# Substitution analysis of a nanobody against limonene-1,2-epoxide hydrolase

## Starting design and its binding site

The target is limonene-1,2-epoxide hydrolase from Pseudomonadota, and the binder is a 120-residue nanobody. Every structure and every binding outcome described here is computed from a modelled interface, not measured. Residues are numbered sequentially along each chain, not by an antibody scheme.

Target sequence: MSNIPTVAAFIAAWGKQDIEEIMGFFAENAIYHNIPLDPVQGIEAVRQTITQFVTMGSAIEFDTHFIAEDANGVVLTERTDKFQIKEQWLELPVMGTFEFADGKITKWRDYFDIGQFQQQLAAINAAA

Starting nanobody: QVQLQESGGGLVQAGGSLRLSCAASGSDFSNNIMGWYRQAPGKQRELLASIYANGLTEYADSVKDRFTISRDNAKNTVYLQINSLKPEDTAVYYCNSRPPLKRRNSDDYWGQGTQVTVSS

Predicted starting complex, target first:
């Protein structure tokens, strides 16, 4: 009944960097929307996006600060998503929403400041 | 200006090999997905191989036993080794670079392409 444990397991799969485990959480026609970008839809497009982020970090930690679920089973998270890149940590504050059907994620939206991501990545690359 | 420049194409006999190179300038591409595509006359551009920032590779089924993608981040360069070439491999080969968290459709960088022609 609650989808909170599913989101917690999904976040844990990112910490393991286990692409197949992560992909197992998505519905066939899932929409993954990093809000500053265009959304992607369907398992193939979602997989490519997931793989890009998983492979970018030598270590990944999605640190969940708050998690809640509404009456319709939509899960909301406030996180800091952390990626270790060239032995430095990129840390991105994120608000995320997760919509579900039949125990699978149908829509995942992450809200964040793309400028913070770009600035941190540029600084890491310049220092390397 | 960010630029991708392919090289290494040319005319080769069936069964031969070529090594394509794609040199990138104007930005650090170490965090990007790098890819090789090809387009034969009258056909759609097809993805052949991708290489992720950590070196993980993916290949189209049609080429996975004959082609090898690699990257050298110190040289900001990606390679495609193409072996056991067949006449149907004749195409323009394009290098592609996809940055993290950029708009996908118009935000990829593309090279101008290098012609590979396989004679029988």
């Amino acid at each position: 009944m609650s989808n909170i444990p599913t989101v917690a397991a999904f976040i844990a799969a990112w910490g393991k960097q286990d692409i197949e485990e992560i992909m197992g959480f998505f519905a066939e026609n899932a929409i993954y929307h990093n809000i500053p970008l265009d959304p992607v839809q369907g398992i193939e497009a979602v997989r490519q996006t997931i793989t890009q982020f998983v492979t970018m970090g030598s270590a990944i930690e999605f640190d969940t600060h708050f998690i809640a679920e509404d009456a319709n089973g939509v899960v909301l998270t406030e996180r800091t998503d952390k990626f270790q890149i060239k032995e430095q940590w990129l840390e991105l504050p994120v608000m995320g929403t997760f919509e579900f059907a039949d125990g699978k994620i149908t829509k995942w939206r992450d809200y964040f400041d793309i400028g913070q991501f770009q600035q941190q990545l540029a600084a890491i690359n310049a220092a390397a | 200006q960010v630029q991708l420049q392919e090289s290494g194409g040319g005319l080769v006999q069936a069964g031969g090999s070529l090594r394509l190179s794609c040199a990138a300038s104007g930005s650090d591409f170490s965090n990007n997905i790098m890819g090789w595509y090809r387009q034969a006359p009258g056909k759609q551009r097809e993805l052949l191989a991708s290489i992720y920032a950590n070196g993980l590779t993916e290949y189209a089924d049609s080429v996975k036993d004959r082609f090898t993608i690699s990257r050298d981040n110190a040289k900001n360069t990606v390679y495609l080794q193409i072996n056991s070439l067949k006449p149907e491999d004749t195409a323009v080969y394009y290098c592609n670079s996809r940055p993290p968290l950029k708009r996908r459709n118009s935000d990829d960088y593309w090279g101008q392409g290098t012609q590979v022609t396989v004679s029988s």

In the modelled complex, all three CDRs contact the target. In CDR1, Asp28 forms a salt bridge with target Lys86 and packs against target Asn125. Ser30 hydrogen-bonds to Lys86, Asn31 touches target Leu121 and hydrogen-bonds to Asn125, and Ile33 rests on target Gln52. In CDR2, Tyr52 covers target Thr51, Gln52 and Thr55, while Asn54 and Leu56 also meet Thr55. In CDR3, the backbone of Arg98 hydrogen-bonds to target Gln52, Pro100 contacts target Met56 and Phe117, and Leu101 sits among target Leu37, Phe53, Phe112, Ile114 and Phe117.

Each candidate below is compared with the parent sequence, meaning the best design up to that point.

## Candidate 1: P100L

This CDR3 substitution replaces Pro100, which packs against target Met56 and Phe117, with a larger, more flexible leucine. The predicted effect is neutral, and the parent sequence is retained. Leu100 keeps both contacts and adds target Gln52 and Phe53, but neighbouring binder Leu101 loses Leu37 and Phe53. The gains and losses plausibly offset each other.

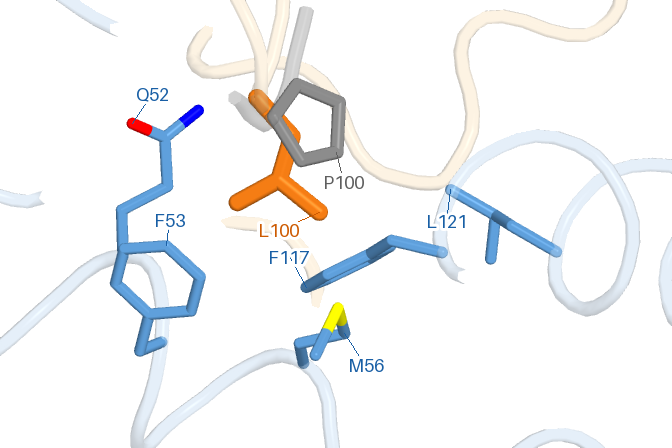
Close-up of P100L, with the old side chain in gray, the new one in orange and target residues, including Gln52, Phe53, Met56 and Phe117, in blue. The close-ups each come from a single predicted structure, whose polar contacts are dashed; some don't hold up in repeat predictions, and the text doesn't count them.

## Candidate 2: D28T/I33H

Two CDR1 residues change together: Asp28, which pairs with target Lys86 and touches Asn125, and Ile33, which packs on target Gln52. The pair is predicted to impair binding severely, and the parent sequence stands. The model gives no reliable placement for either new side chain. Threonine cannot replace the negative charge of Asp28, which probably contributes, but the two effects are not separated.

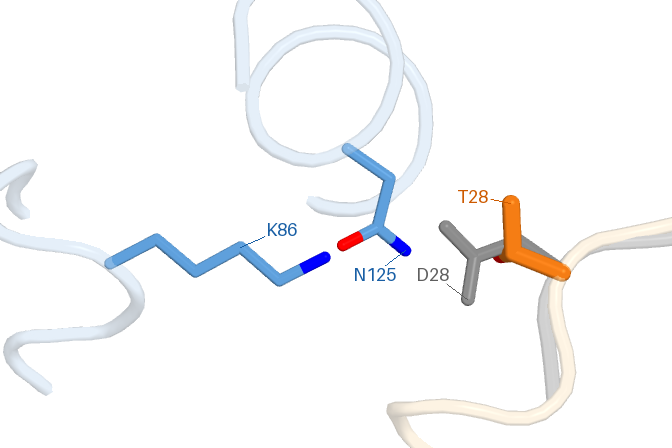
Close-up of D28T, laid onto the earlier design's pose, with target Lys86 and Asn125.

## Candidate 3: Y52E

Tyr52, in CDR2, lies against target Thr51, Gln52 and Thr55. Glutamate is predicted to destabilize the complex strongly, so tyrosine stays. No trustworthy pose remains from which to read new contacts. The likely reason is the loss of the aromatic ring, for which a smaller, charged side chain is a poor substitute.

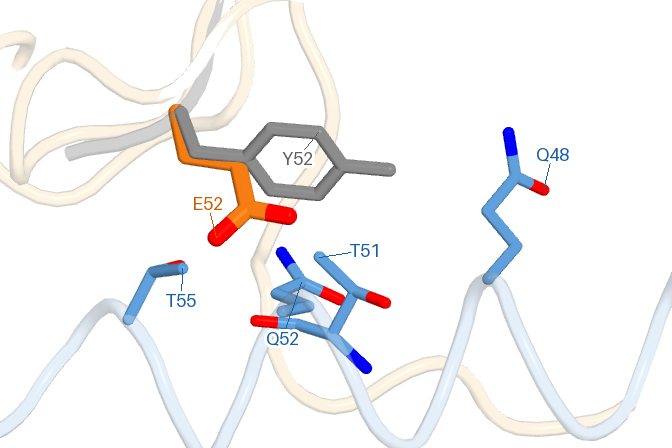
Close-up of Y52E, laid onto the earlier design's pose, with target Gln48, Thr51, Gln52 and Thr55.

## Candidate 4: N54T

Asn54, also in CDR2, packs on target Thr55. For its replacement by threonine, the predicted effect is strongly negative, and the parent sequence is unchanged. The binding pose becomes uncertain. Threonine lacks the amide of asparagine, but the single listed contact does not explain so large a loss.

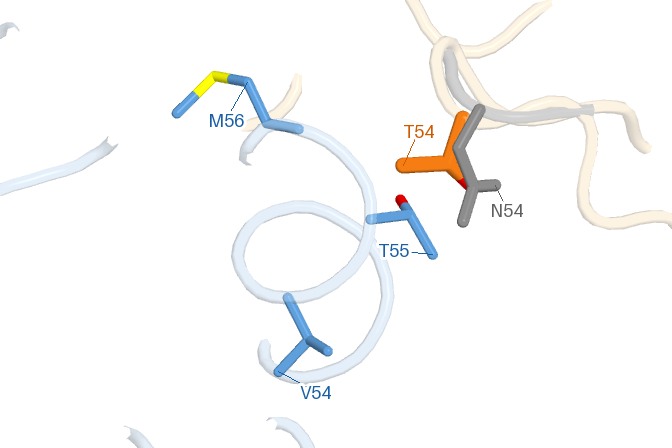
Close-up of N54T, laid onto the earlier design's pose, with target Val54, Thr55 and Met56.

## Candidate 5: Y52T/K102M

Tyr52 again gives up its place over target Thr51, Gln52 and Thr55, this time to threonine. In CDR3, Lys102, which only grazes target Leu37, becomes methionine. Together, the substitutions are predicted to impair binding severely, and neither is kept. The model cannot place either residue confidently. Loss of the tyrosine ring is a plausible cause, though the contribution of K102M remains unknown.

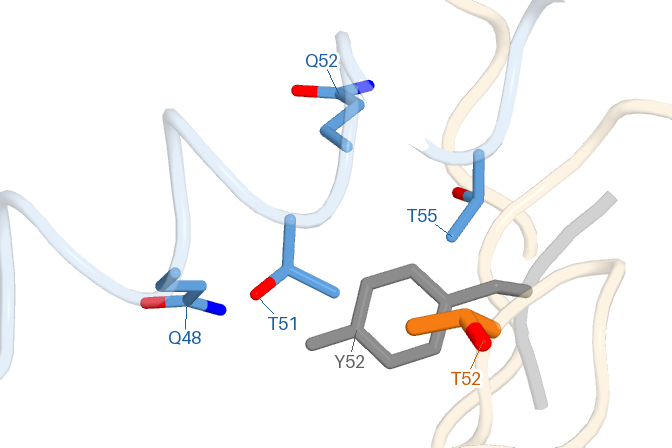
Close-up of Y52T, with target Gln48, Thr51, Gln52 and Thr55.

## Candidate 6: S30R

Ser30, in CDR1, hydrogen-bonds to target Lys86. Arginine here is predicted to destabilize the complex strongly, and serine is retained. No dependable contacts can be assigned to Arg30. A bulky, positively charged side chain near a lysine probably brings repulsion.

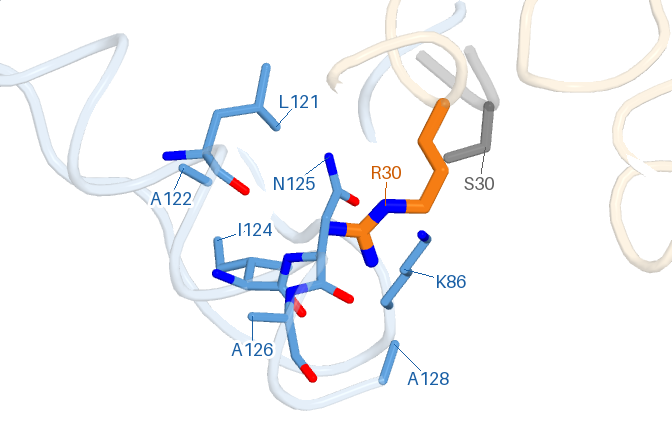
Close-up of S30R, laid onto the earlier design's pose, with target Lys86, Leu121 and Asn125 among the residues drawn.

## Candidate 7: D28L/R103Y

Asp28 supplies the salt bridge to target Lys86 and a contact with Asn125. Arg103, in CDR3, lies at the margin of target Pro36, Leu37 and Asp38. Replacing them with leucine and tyrosine is predicted to impair binding, and the parent sequence is kept. Leu28 has no stable target contact, whereas Tyr103 reaches target Ile114 and Gln118, and binder Arg104 gains contacts with Ile35 and Pro36. These additions apparently do not compensate for the lost charge pair, although the substitutions are not tested separately.

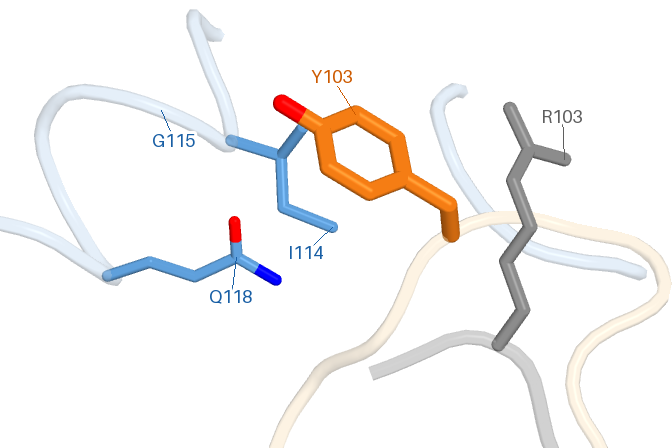
Close-up of R103Y, with the old binder laid onto the new pose and target Ile114, Gly115 and Gln118 drawn.

## Candidate 8: L56K/K102R

Leu56, in CDR2, packs on target Thr55, and Lys102, in CDR3, makes only marginal contact with target Leu37. With lysine at 56 and arginine at 102, the predicted effect is positive. Both substitutions are carried forward in a new parent sequence. Lys56 now touches target Thr51 as well as Thr55, while Arg102 remains marginal. A polar-ended side chain may suit this threonine-lined patch better than leucine, but the gain belongs to the pair.

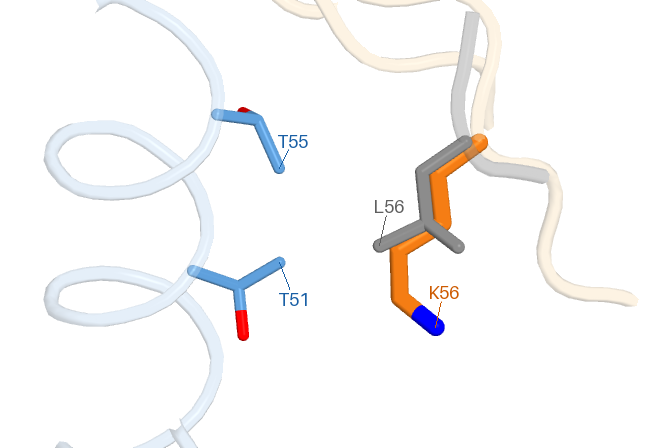
Close-up of L56K, with target Thr51 and Thr55.

## Candidate 9: P100I/N105S

Pro100 packs on target Met56 and Phe117, while Asn105, further along CDR3, has no steady target contact. Isoleucine and serine replace them. No appreciable change in binding is predicted, and the parent sequence stays as it is. Ile100 adds target Gln52 and Phe53, but binder Leu101 loses Phe53 and Phe112. As with leucine, extra contact at position 100 seems to come at its neighbour's expense.

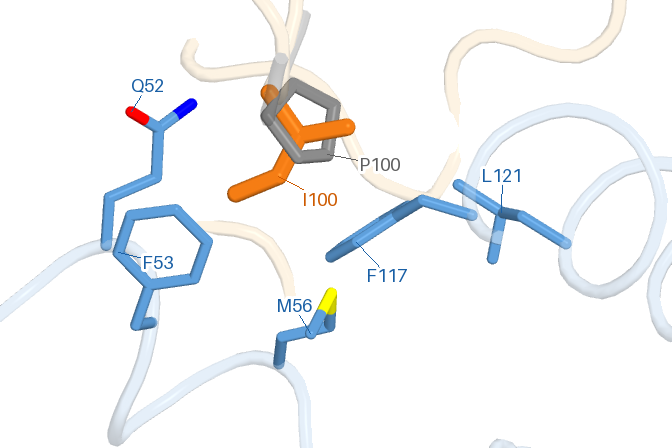
Close-up of P100I, with target Gln52, Phe53, Met56, Phe117 and Leu121.

## Candidate 10: S30D/N54Q

Ser30 hydrogen-bonds to target Lys86, and Asn54 contacts target Thr55. Aspartate and glutamine in their places are predicted to destabilize the complex strongly, so both original residues remain. The pose is too uncertain to yield contacts. Aspartate's charge is opposite to that of Lys86, so simple charge matching does not explain this result, and the two contributions cannot be separated.

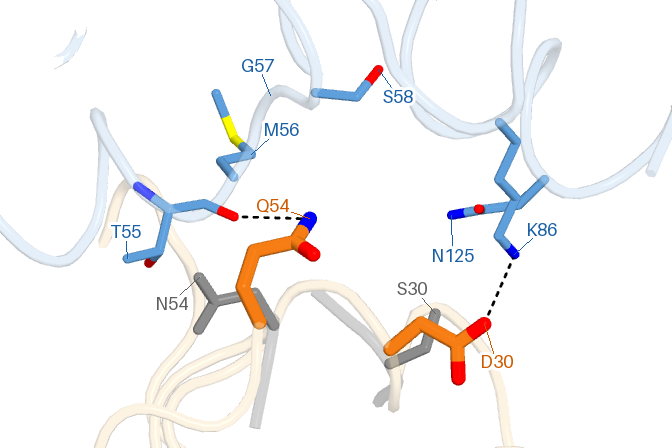
Close-up of N54Q and S30D, with target Thr55, Met56, Lys86 and Asn125 among the residues drawn.

## Candidate 11: N31I

Asn31, in CDR1, packs on target Leu121 and hydrogen-bonds to target Asn125. Isoleucine is predicted to improve binding, and N31I joins the parent sequence. Ile31 gives up the hydrogen bond but packs on target Met56 and Leu121. Binder Pro100 gains Gln52, while Ser30 loses its hydrogen bond to Lys86. A greasy side chain facing methionine and leucine likely outweighs the lost polar contacts.

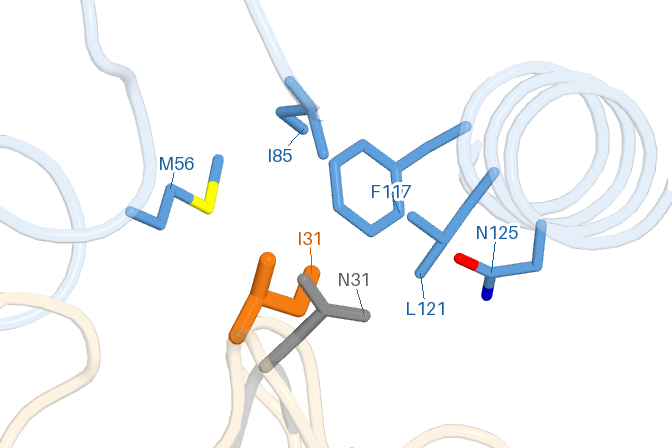
Close-up of N31I, with target Met56, Ile85, Phe117, Leu121 and Asn125.

## Candidate 12: N54Y/L101M

Asn54 meets target Thr55, and Leu101 occupies the hydrophobic cluster of target Leu37, Phe53, Phe112, Ile114 and Phe117. Changing them to tyrosine and methionine is predicted to impair binding severely, and neither change is adopted. Neither residue has a confident modelled position. Tyrosine is much bulkier than asparagine, which may matter, but the candidate cannot show which substitution does the damage.

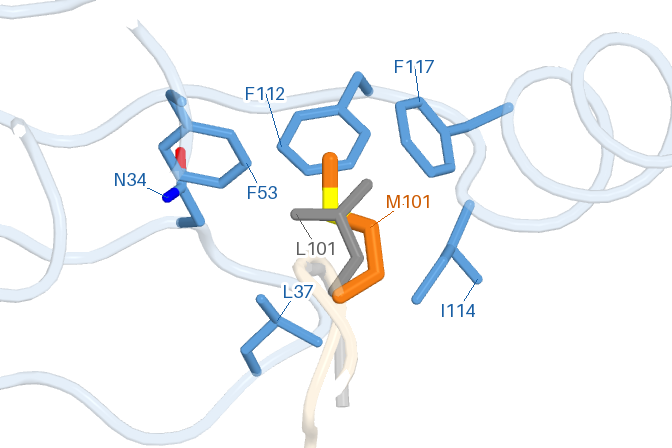
Close-up of L101M, with target Asn34, Leu37, Phe53, Phe112, Ile114 and Phe117.

## Candidate 13: D28Q

Asp28 still holds its salt bridge with target Lys86 and its contact with Asn125. For glutamine, tested alone, the predicted effect is strongly negative, and aspartate remains. Gln28 only brushes target Leu121 and Asn125, although binder Ser27 now packs on Asn125. Glutamine is polar but uncharged, so loss of the salt bridge is the likely reason.

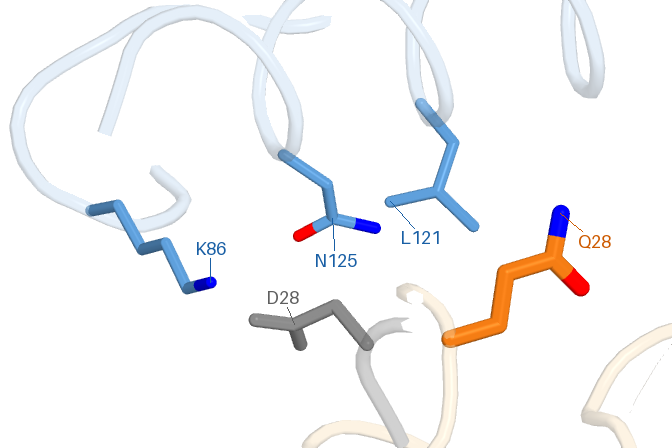
Close-up of D28Q, with target Lys86, Leu121 and Asn125.

## Candidate 14: P99I/P100I

Adjacent CDR3 prolines both become isoleucine. Pro99 is peripheral to target Gln52, while Pro100 packs on target Gln52, Met56 and Phe117. The double substitution is predicted to destabilize the complex strongly, and both prolines are kept. Ile99 stays peripheral, and Ile100 gains Phe53 but loses Met56 and Phe117. Replacing two rigid residues may loosen the loop, though their separate effects are unresolved.

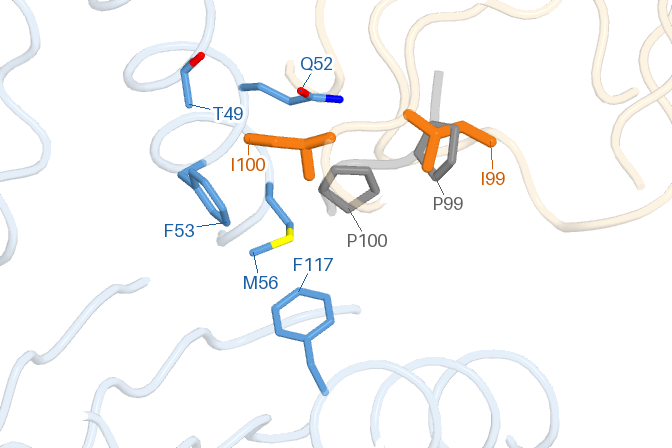
Close-up of P100I and P99I, with target Thr49, Gln52, Phe53, Met56 and Phe117.

## Candidate 15: Y52F

Phenylalanine replaces Tyr52, removing only the hydroxyl group from the residue over target Thr51, Gln52 and Thr55. The substitution is predicted to impair binding, and tyrosine is retained. Phe52 keeps all three contacts, so they do not account for the loss. The missing polar hydroxyl is the probable cause.

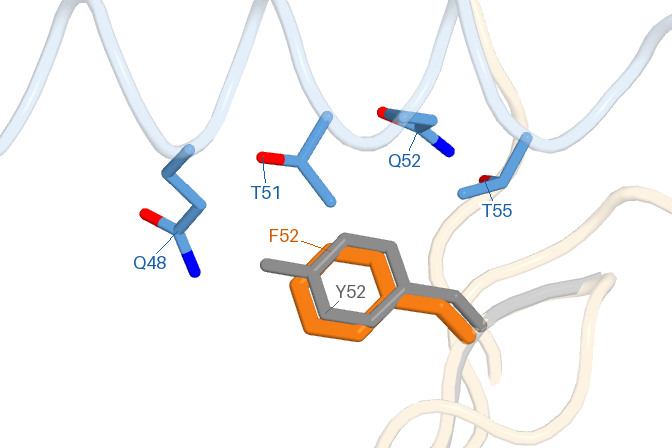
Close-up of Y52F, with target Gln48, Thr51, Gln52 and Thr55.

## Candidate 16: I33L/R98K

Ile33, in CDR1, packs on target Gln52. Arg98, in CDR3, hydrogen-bonds to target Gln48 and, through its backbone, to Gln52. Leucine and lysine here are predicted to improve binding, and both enter the parent sequence. Leu33 reaches Gln48 as well as Gln52, while Lys98 keeps only the backbone hydrogen bond. The new leucine contact may offset the lost hydrogen bond, but the benefit is shared by an untested pair.

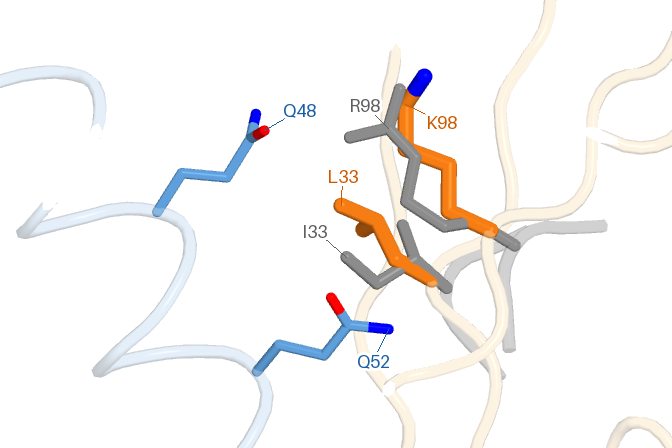
Close-up of R98K and I33L, with target Gln48 and Gln52.

## Candidate 17: Y52R

Tyr52, with its contacts to target Thr51, Gln52 and Thr55 intact, gives way to arginine. This is predicted to destabilize the complex strongly, leaving the parent sequence unchanged. The modelled pose is no longer reliable. Arginine has length and polarity but no aromatic ring, which plausibly explains the loss.

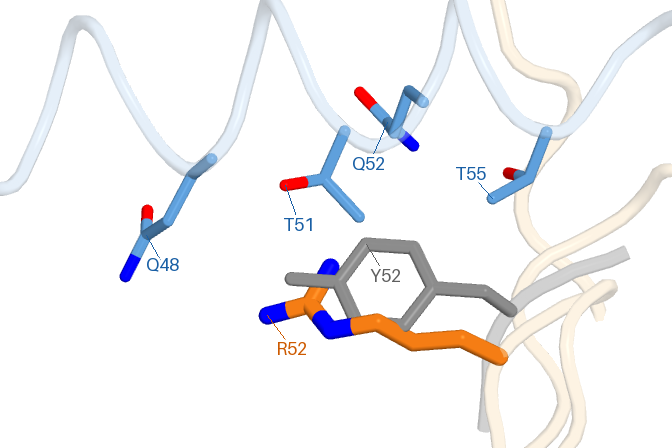
Close-up of Y52R, with target Gln48, Thr51, Gln52 and Thr55.

## Candidate 18: P100L in the updated parent sequence

Leucine is tested again at position 100, now in the background carrying N31I, I33L, L56K, R98K and K102R. Pro100 here packs on target Gln52, Met56 and Phe117. The substitution is predicted to impair binding, and proline stays. Leu100 gains Phe53 but loses Phe117. Elsewhere, Asp28 loses its contacts with Lys86 and Asn125, Leu101 loses Phe53, and the backbone of Arg104 gains a hydrogen bond to Asp38. The lost salt bridge probably contributes.

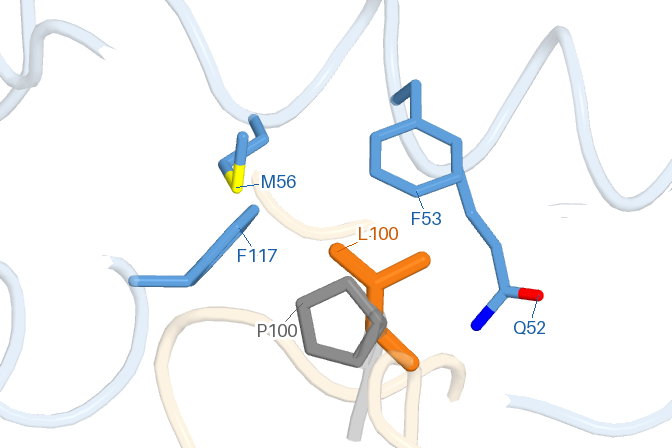
Close-up of P100L, with target Gln52, Phe53, Met56 and Phe117.

## Overall best design

The best design is the parent sequence that emerges from candidate 16, with N31I, I33L, L56K, R98K and K102R. It is predicted to bind far better than the starting design, with a confidently modelled interface.

Final nanobody: QVQLQESGGGLVQAGGSLRLSCAASGSDFSINLMGWYRQAPGKQRELLASIYANGKTEYADSVKDRFTISRDNAKNTVYLQINSLKPEDTAVYYCNSKPPLRRRNSDDYWGQGTQVTVSS

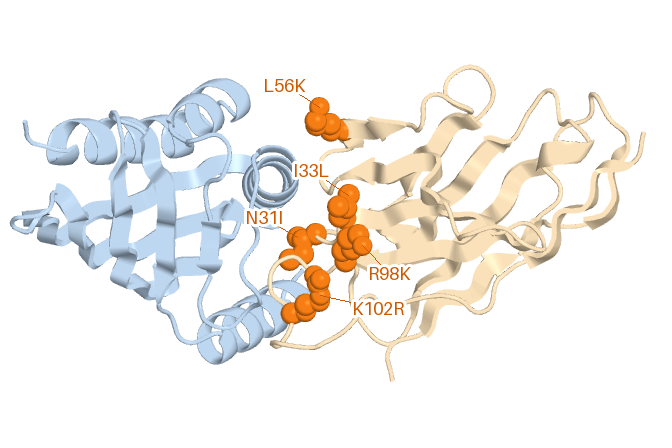
The whole final complex, with the target in pale blue, the binder in pale orange and side chains that differ from the start shown as orange spheres.

## What this target wants from a binder

The predictions favor a negative charge at position 28, facing target Lys86. Glutamine alone fails there, and threonine and leucine fail in combinations. Position 52 calls for tyrosine: glutamate, arginine and phenylalanine each impair predicted binding alone, as does threonine alongside K102M, so both ring and hydroxyl appear to matter.

Position 31 favors a hydrophobic side chain against target Met56 and Leu121. Leucine at 33, lysine at 56 and lysine at 98 are compatible with better predicted binding, but each arrives with a partner, so their individual value is uncertain. Position 101 places leucine in a hydrophobic cluster, and its only replacement, methionine, is tested together with N54Y.

Proline is the safest choice at position 100, where larger aliphatic residues add contacts without any predicted benefit and sometimes with a loss. Asparagine at 54 and serine at 30 are also best left alone. Threonine at 54 and arginine at 30 each fail singly, for reasons the contacts only partly explain. The main things to avoid are losing the charge at 28, altering the tyrosine at 52, and judging a substitution by its new contacts without checking what its neighbours lose.